# Mutating a minibinder against FliS

The target is the bacterial flagellar secretion chaperone FliS.

Target sequence: MYGTRYQVYQQTDILTADPKRLVMICYEEAIRNLNIAKAKYLSKEYEAKGKALQKSLNIISELRETLDFERGGEIAKHLDRLYGFMTRHIIEADQRRNVTGFSQAAAMIEELKSAWEQAFYAQPDNSHEYLSQKREGSYPLSL

Starting minibinder: EEEDEEESVSDRAIRAFRRRAERSKDDEDGFLAQLNAEIAKSPTLHRMIRRLMRRYLGDDDDEQ

This is the structural model for those sequences.
């Protein structure tokens, strides 16, 4: 196993990634930090919990700032409302010391991530590479 | 060698996202215009986001 330039490729890929892929990374990081916040709260590490929550809130804020209602239309407005709800939910959960609220927020973002993935990355073509010995029309993966 | 820099890769990605968005704010062909155009024209995203709106906000505009 030789050290390769694998790490360099990851950096370059991030800097040149298309917008949809960067949004996916944002969702993943927001979910990750909400789960960290839950764990840190349960272990009474409140400073680390606060840092993780703030990171998730910052990510949601950045996502909201990318929306343009003229270009993005009603979908962008709907996304903005969902992000606003998530932000309020996280803040209220923290104020009320309701750690279940962190999990609920993570689940909401997980559903957004799934929607994003289905809309832009779940393709029958992905199955073609997998179906080199395939048969047409009987494809179970597509949910 | 240490992989501490790799642990901050996702932080760098978020920061890159913000900077690219800021630099493209008024650019018709820029990062933000591309993102919003793809959002606006995805029927799959539209349908799934409306389901989430109903589930979490109880609101359903054009699709019922």
């Amino acid at each position: 196993m030789y050290g390769t330039r694998y790490q360099v490729y990851q950096q370059t890929d991030i800097l040149t990634a298309d917008p949809k892929r960067l949004v996916m990374i944002c969702y993943e990081e927001a979910i990750r930090n909400l789960n960290i916040a839950k764990a840190k709260y349960l272990s009474k590490e409140y400073e680390a919990k606060g840092k993780a929550l703030q990171k998730s809130l910052n990510i949601i804020s950045e996502l909201r700032e990318t929306l343009d209602f003229e270009r993005g239309g009603e979908i962008a407005k709907h996304l903005d409302r969902l992000y606003g709800f998530m932000t309020r939910h996280i803040i209220e959960a923290d104020q009320r010391r309701n750690v279940t609220g962190f999990s609920q927020a993570a689940a909401m973002i997980e559903e957004l991530k799934s929607a994003w993935e289905q809309a832009f990355y779940a393709q029958p073509d992905n199955s073609h590479e997998y179906l080199s010995q395939k048969r047409e029309g009987s494809y179970p993966l597509s949910l | 060698e240490e992989e501490d820099e790799e642990e901050s890769v996702s932080d760098r990605a978020i920061r890159a996202f913000r900077r690219r968005a800021e630099r493209s704010k008024d650019d018709e062909d820029g990062f933000l215009a591309q993102l919003n155009a793809e959002i606006a024209k995805s029927p799959t995203l539209h349908r799934m986001i409306r389901r989430l709106m109903r589930r979490y906000l109880g609101d359903d505009d054009d699709e019922q």

Every structure and binding change here is a computer prediction, not a measurement.

## S10D and R50N

The binder's Ser10, in helix 1, rests against target Glu29, while Arg50, in helix 3, grazes target His78. Would S10D and R50N change predicted binding?

No, it stays essentially the same. Asp10 puts negative charge beside Glu29, but Asn50 hydrogen-bonds to His78 and binder Asp61 pairs with target Arg81, so the effects may cancel. The starting design remains the incumbent, our best so far.

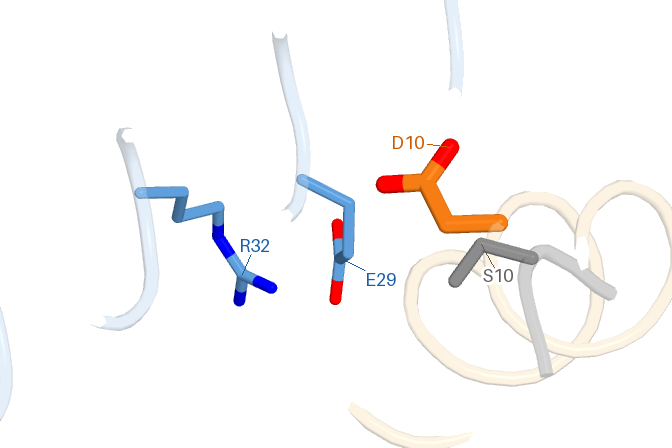
S10D near target Glu29 and Arg32, with the old side chain gray, the new one orange and target residues blue. Throughout, dashed lines are the polar contacts of just the one model drawn; only those that persist from model to model count as bonds in the text.

## A21S and I39H

Ala21 brushes target Thr66, and Ile39, in helix 2, nestles against target Ile75, Leu79 and Trp116. Does predicted binding go down after A21S and I39H?

Yes, it does. Ser21 changes little, but His39 loses Trp116, and binder Glu38 loses its salt bridge to target Lys20. A polar ring probably suits this greasy patch poorly. Neither mutation is kept.

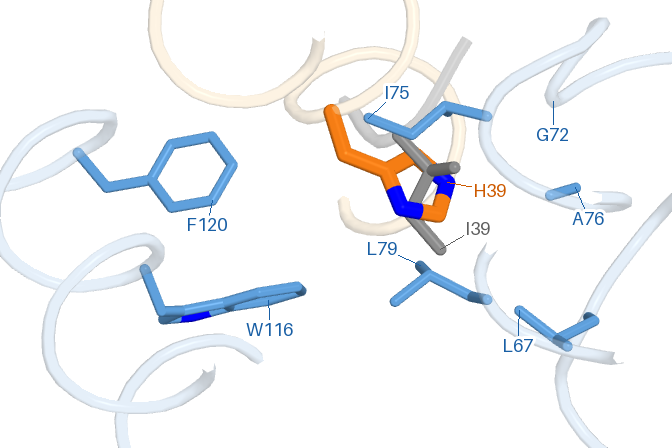
I39H among target Ile75, Leu79 and Trp116.

## R12E, R55V, Y56Q and D61N

Arg12 and Asp61 have no steady partners. In helix 3, Arg55 and Tyr56 both bond to target Glu111, and Tyr56 also lies against target Phe85 and Met108. If we make these four mutations, do we lose affinity?

Yes, predicted affinity falls sharply. Gln56 still reaches Phe85 and Met108, but the salt bridge and hydrogen bond to Glu111 are both gone. Stranding that carboxylate is a likely cost, and the incumbent stays.

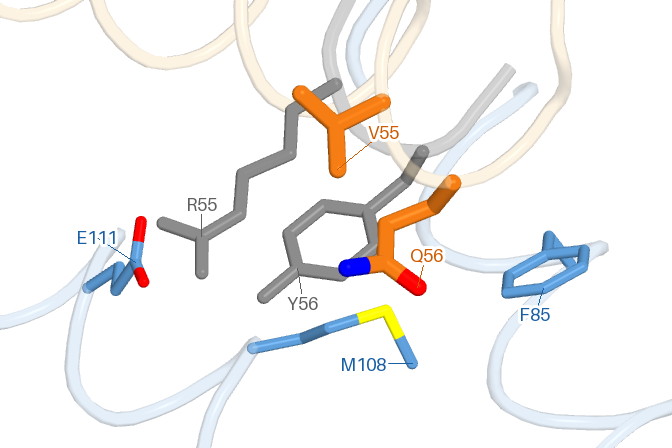
Y56Q and R55V beside target Phe85, Met108 and Glu111.

## V9P and L45Y

Val9 skims target Ile14. Leu45, in helix 3, sits among target Ile75, Ala115, Trp116, Ala119 and Phe120. Is binding gained or reduced with V9P and L45Y?

Neither, in the model. Pro9 makes no steady contact. Tyr45 keeps leucine's partners and adds target Leu79, which binder Ile39 gives up. The site seems to have room for a ring without rewarding it, and the incumbent holds.

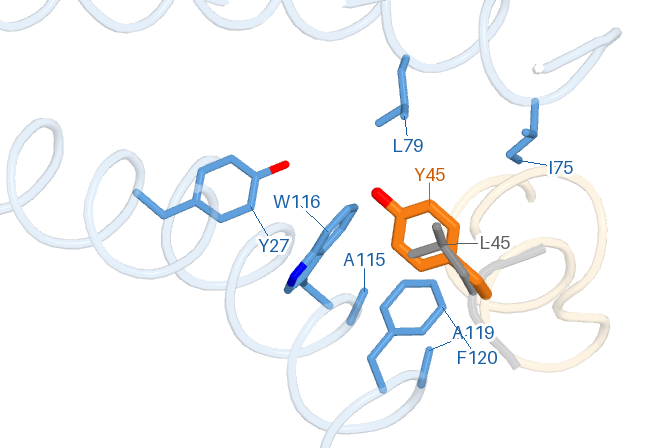
L45Y with target Leu79, Trp116 and Phe120.

## E7L and M53I

Glu7 lies in a loop with no lasting target contact, while Met53, in helix 3, touches target His78, Arg81 and Leu82. What is the verdict on E7L and M53I?

The prediction is neutral. Leu7 finds no partner and Ile53 meets the same residues as methionine, so one hydrophobic side chain apparently stands in for another. Neither is adopted.

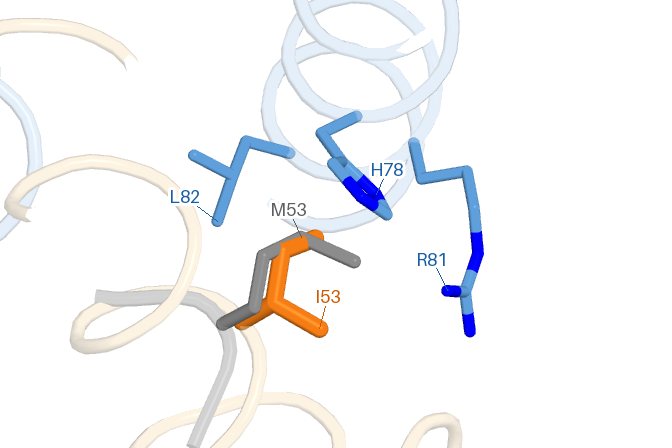
M53I against target His78, Arg81 and Leu82.

## I14V and A33K

The binder's Ile14 contacts target Cys26 and Ile59, and its Ala33 sits against target Arg71. Would I14V and A33K make the binder hold on any differently?

No, predicted binding is about the same. The shorter Val14 lets go of Cys26, and Lys33 brings positive charge near Arg71. Both changes seem tolerable, but the incumbent stays.

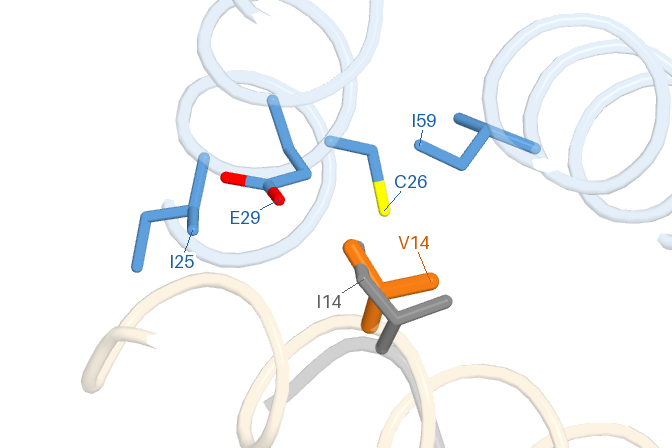
I14V near target Cys26 and Ile59.

## L35Y and I49R

Leu35, in helix 2, fits against target Pro19, Val23 and Trp116. Ile49, in helix 3, meets target His78, Leu79 and Leu82. Does binding drop with L35Y and I49R?

Yes, the predicted drop is large, and the model cannot place the binder reliably, so the new contacts are unknown. Extra bulk at 35 or a charge in the largely nonpolar site at 49 could be responsible. Both are discarded.

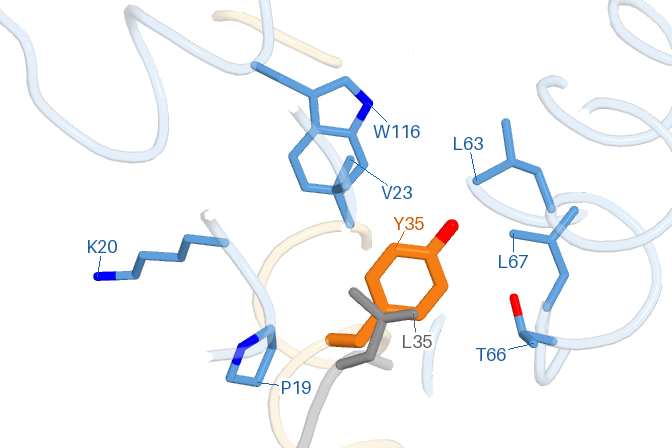
L35Y with target Pro19, Val23 and Trp116, in an uncertain pose.

## I14L and R50Y

Binder Ile14 still touches target Cys26 and Ile59, and Arg50 just reaches target His78. Do I14L and R50Y cost us affinity?

Yes, modelled affinity falls. Leu14 trades Cys26 for target Asn58 and Glu62, Tyr50 has no steady partner, and binder Leu45 loses target Ile75. These shifts offer no clear explanation, especially as Val14 lost Cys26 without evident harm. The incumbent stands.

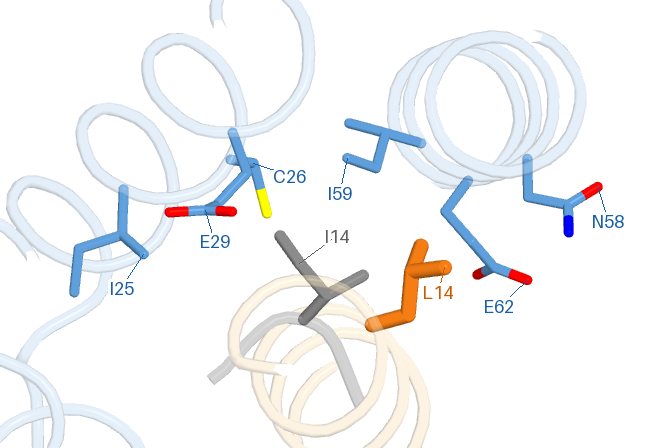
I14L near target Cys26, Asn58, Ile59 and Glu62.

## E38Q and I39M

In helix 2, Glu38 forms a salt bridge with target Lys20 and touches target Phe120. Ile39 contacts target Ile75, Leu79 and Trp116. Do E38Q and I39M strengthen or weaken binding?

Neither, by prediction. Gln38 leaves Phe120 but hydrogen-bonds to Lys20, suggesting that a charge is optional here. Met39 loses Ile75 yet, unlike histidine, stays nonpolar and keeps Trp116. The incumbent is unchanged.

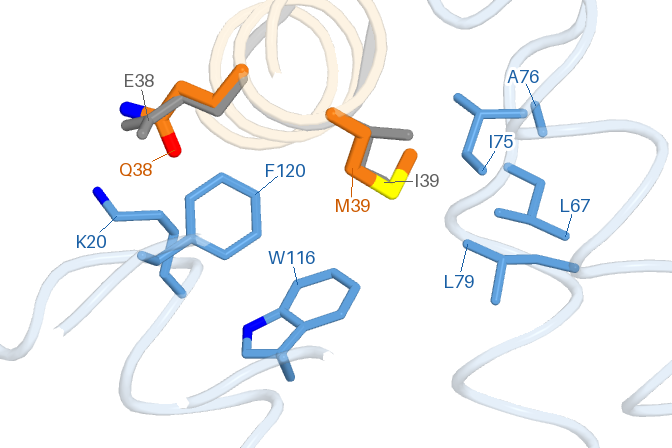
I39M and E38Q with target Lys20, Leu79 and Trp116.

## A13N and L45A

Ala13 touches target Ile25, and Leu45 fills the hydrophobic site around target Trp116. How do A13N and L45A fare?

They are predicted to be strongly detrimental. Asn13 shifts to target Ile14. Ala45 retains only Trp116, losing Ile75, Ala115, Ala119 and Phe120, and helix 2 sheds contacts too. Since tyrosine is tolerated at 45, lost bulk is a plausible cause. We keep neither.

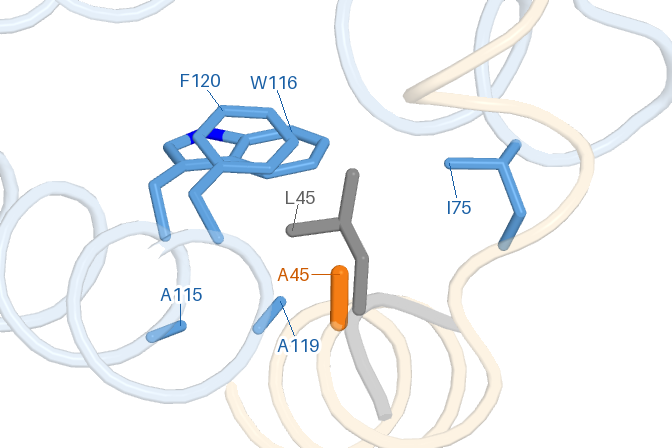
L45A among target Ile75, Ala115, Trp116, Ala119 and Phe120.

## A13V, N36M, E38Y and L52M

Ala13 touches target Ile25, and Glu38 pairs with target Lys20. Asn36 hydrogen-bonds to the target backbone at Thr66 and Asp68, while Leu52 meets target Leu82, Glu111 and Leu112. Would these four mutations alter binding?

Yes, it is predicted to be stronger. Val13 adds target Ile14 and Cys26. Tyr38 hydrogen-bonds to Lys20 and lies against target Pro19 and Phe120. Met36 gives up the backbone bonds but stays against the target's Leu67, Asp68, Arg71 and Gly72, and Met52 keeps leucine's partners.

Binder Ser10 also gains a hydrogen bond to target Asn33. Broader nonpolar contact may explain the gain, though no single mutation can claim it. This candidate becomes the incumbent.

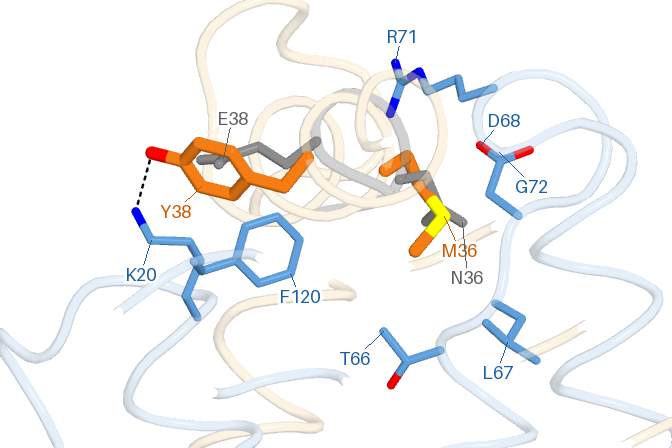
N36M and E38Y with target Lys20, Thr66, Asp68 and Phe120.

## I14V and M53E

In the new incumbent, binder Ile14 touches target Asn58, Ile59 and Glu62, and Met53 lies against target His78, Arg81 and Leu82. Does binding go down after I14V and M53E?

No, the prediction goes up instead. Val14 keeps the same partners. Glu53 leaves Leu82 but hydrogen-bonds to His78 and forms a salt bridge with Arg81. That pairing plausibly helps, although valine may contribute. Both mutations are carried forward.

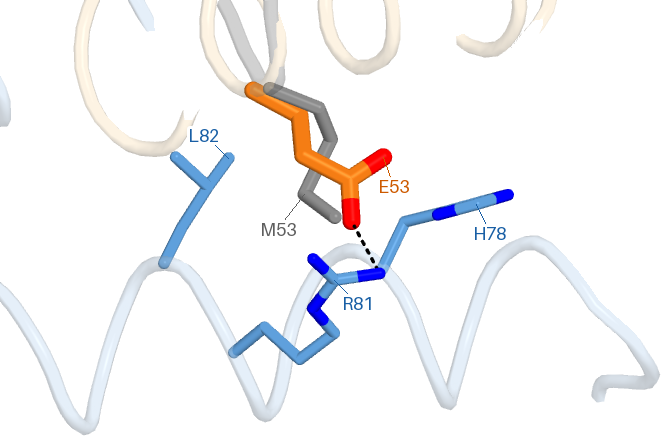
M53E beside target His78, Arg81 and Leu82.

## S10I, L45M, Y56H and D60E

Ser10 now hydrogen-bonds to target Glu29 and Asn33, and Tyr56 to target Glu111. Leu45 rests on target Ala115, Trp116 and Ala119, while Asp60 has no steady partner. If we make all four swaps, do we lose affinity?

Yes, predicted affinity plunges, and no trustworthy pose emerges. Removing the hydroxyls at 10 and 56 could disturb both ends of the interface, but there are no contacts to confirm it. The incumbent stays.

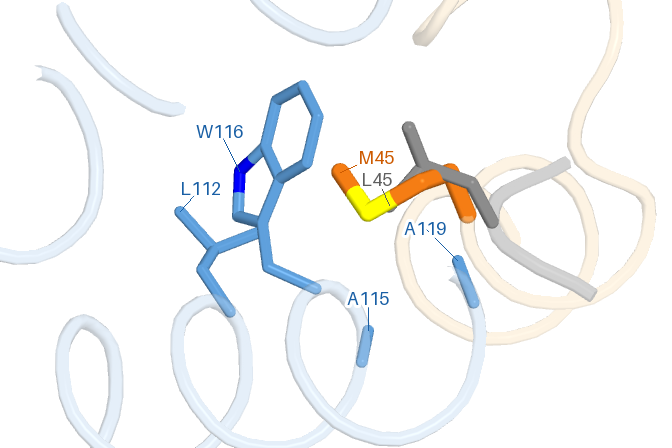
L45M near target Ala115, Trp116 and Ala119, in an uncertain pose.

## S10D and M36N

Ser10 bonds to target Glu29 and Asn33, and Met36 lies along target Leu67, Asp68, Arg71 and Gly72. Is binding gained or reduced with S10D and M36N?

Reduced, the model says, even though Asn36 restores the backbone hydrogen bonds. Asp10 pairs with target Arg32 but loses serine's bonds and sits close to negative Glu29. S10D may cost more now that serine has bonds to lose, or methionine may be missed. Neither is kept.

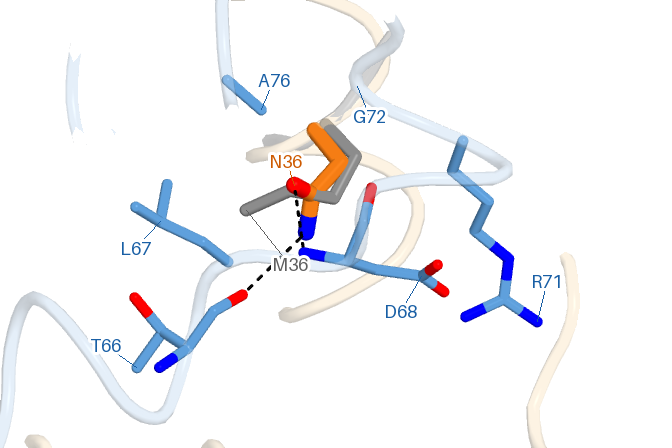
M36N with target Thr66, Leu67, Asp68, Arg71 and Gly72.

## F17W, L35I, M36N and M52L

Phe17, in helix 1, sits among target Leu22, Val23, Cys26, Glu62, Leu63 and Thr66. Leu35 touches target Pro19, Val23 and Trp116, Met36 lies by target Leu67, and Met52 meets target Leu82 and Leu112. What is the verdict on mutating all four?

Detrimental, by prediction. Trp17 keeps its neighbors and bonds to the Glu62 backbone, Asn36 regains its backbone bonds, and Leu52 matches methionine's contacts. Ile35, however, retains only Pro19, so its branched shape may fit poorly. The incumbent holds.

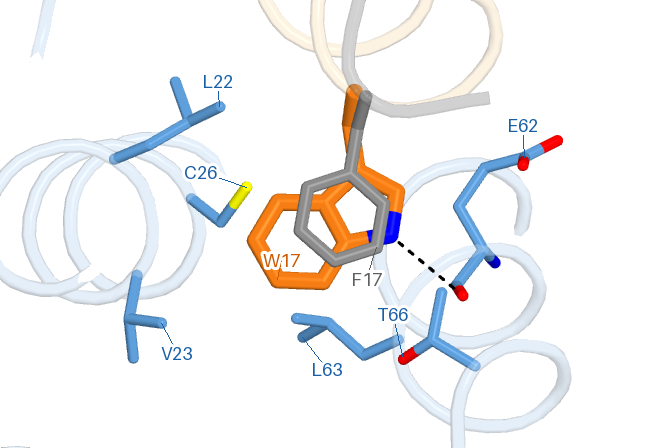
F17W among target Leu22, Val23, Cys26, Glu62, Leu63 and Thr66.

## E28D, I39T, M48L and Y56N

Loop residue Glu28 grazes target Arg71. Ile39 touches target Ile75 and Trp116, Met48 meets target Ala115 and Gln118, and Tyr56 bonds to target Glu111. Would this set leave binding any different?

Yes, it is predicted to be far weaker. Asp28 gains a salt bridge to Arg71, but Thr39 loses Trp116, Leu48 loses Gln118 and Asn56 loses the Glu111 bond. The losses at 39 and 56 echo earlier weakened candidates, making them likely contributors. None is adopted.

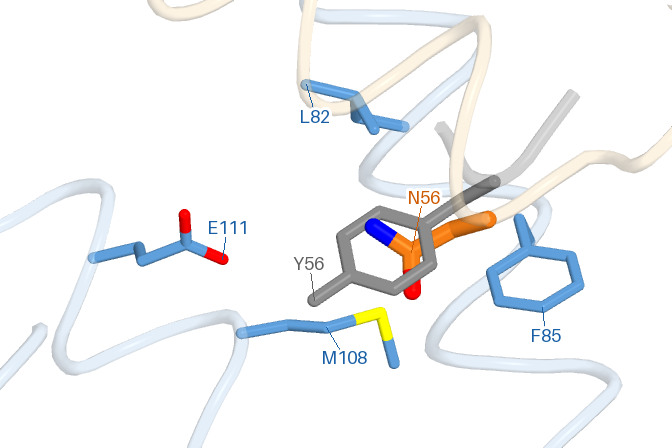
Y56N near target Phe85, Met108 and Glu111.

## S10D and L35I

Ser10 bonds to target Glu29 and Asn33, while Leu35 reaches target Pro19, Val23 and Trp116. Does binding decline with S10D and L35I together?

Yes, steeply in the model. Asp10 again swaps its hydrogen bonds for an Arg32 salt bridge beside like-charged Glu29, and Ile35 again misses Trp116. Each may hurt, though neither is tested alone. The incumbent stays.

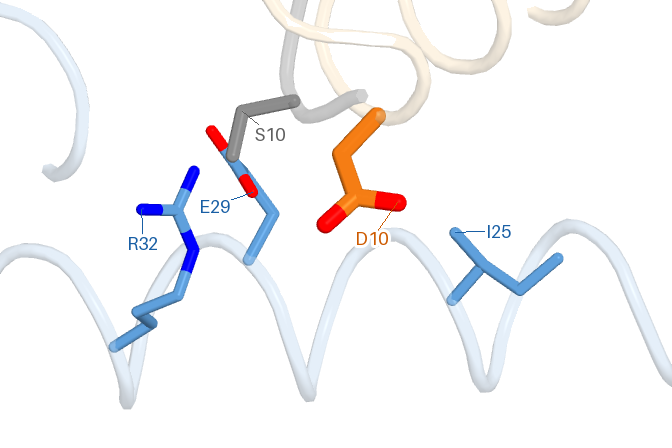
S10D near target Glu29 and Arg32, with the old binder laid onto the new pose.

## E3H, F31Y, Y38H and R50K

Glu3 has no steady contact. Phe31 rests on target Pro19 and Leu22, Tyr38 on target Lys20 and Phe120, and Arg50 on target His78. Do these four mutations sacrifice affinity?

Yes, computed affinity falls a long way. Yet the mutated residues keep their partners, and His38 hydrogen-bonds to Lys20. Binder Phe17 loses target Cys26, but the contacts hardly explain so large a drop. All four are discarded.

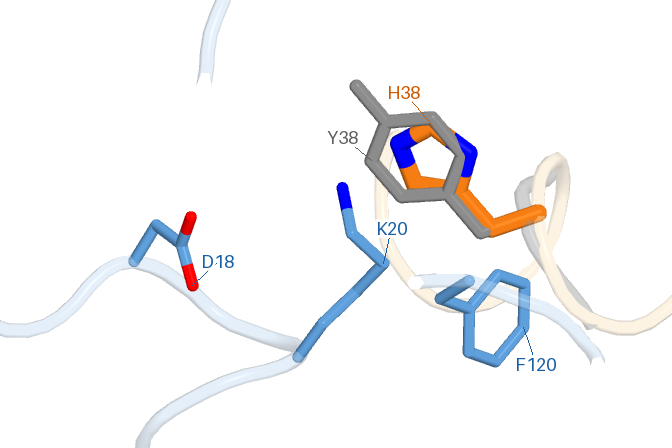
Y38H beside target Lys20 and Phe120.

## A16V and E53I

Ala16, in helix 1, brushes target Ile14. Glu53 bonds to target His78 and Arg81. Is binding gained or reduced with A16V and E53I?

Gained, according to the prediction. Val16 settles against target Ile14 and Leu15, and binder Val13 picks up target Leu22. Ile53 gives up the polar bonds but recovers target Leu82. Isoleucine looked no better than methionine earlier, so the added packing by helix 1 may matter more, though this is not isolated. Both mutations are kept.

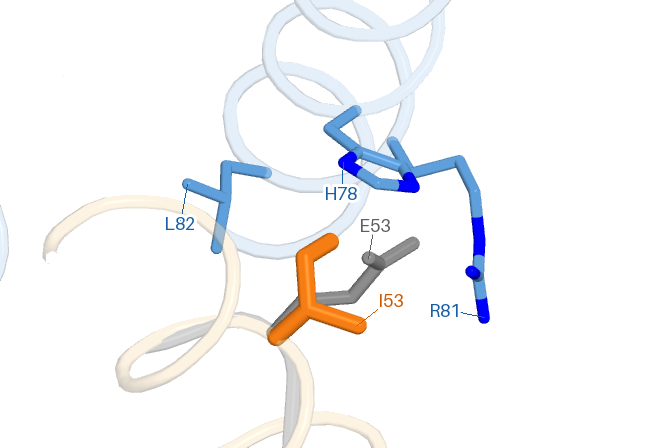
E53I against target His78, Arg81 and Leu82.

## What FliS wants from a binder

That last candidate is the overall best, carrying A13V, I14V, A16V, N36M, E38Y, L52M and M53I. It has a confidently modelled interface and is predicted to bind far better than the start.

Final sequence: EEEDEEESVSDRVVRVFRRRAERSKDDEDGFLAQLMAYIAKSPTLHRMIRRMIRRYLGDDDDEQ

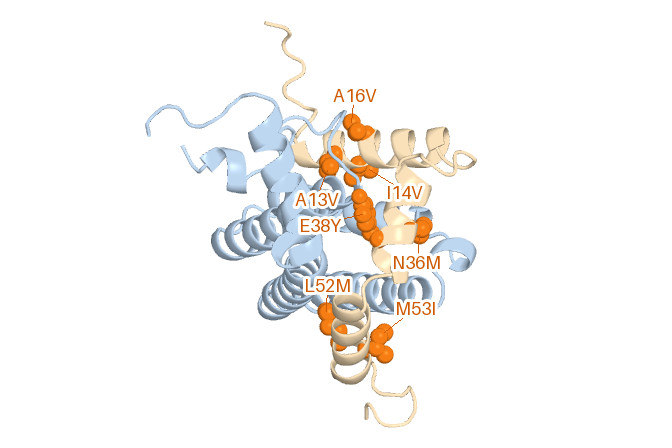
The final complex, with the target pale blue, the binder pale orange and side chains that differ from the start as orange spheres.

The predictions favor a hydrophobic core around target Trp116, with leucine at binder position 35, isoleucine or methionine at 39, and a large side chain such as leucine or tyrosine at 45. Nearby, Ile49 covers target Leu79 and Leu82.

Along helix 1, they favor valines at 13, 14 and 16, alongside Phe17 against the target's Leu22 and Val23. Met36 and Tyr38 belong to the preferred helix 2. Position 53 accepts either a hydrophobic residue reaching target Leu82 or a glutamate pairing with target Arg81.

The favored polar anchors are Ser10, bonding to target Glu29 and Asn33, and Arg55 and Tyr56, holding target Glu111.

Because mutations come in groups, the warnings are inferences. The predictions argue against polar residues at 39, alanine at 45, isoleucine at 35, tyrosine at 35 combined with arginine at 49, replacing Tyr56, and aspartate at 10 once serine's bonds have formed. A new salt bridge or hydrogen bond does not reliably make up for such changes.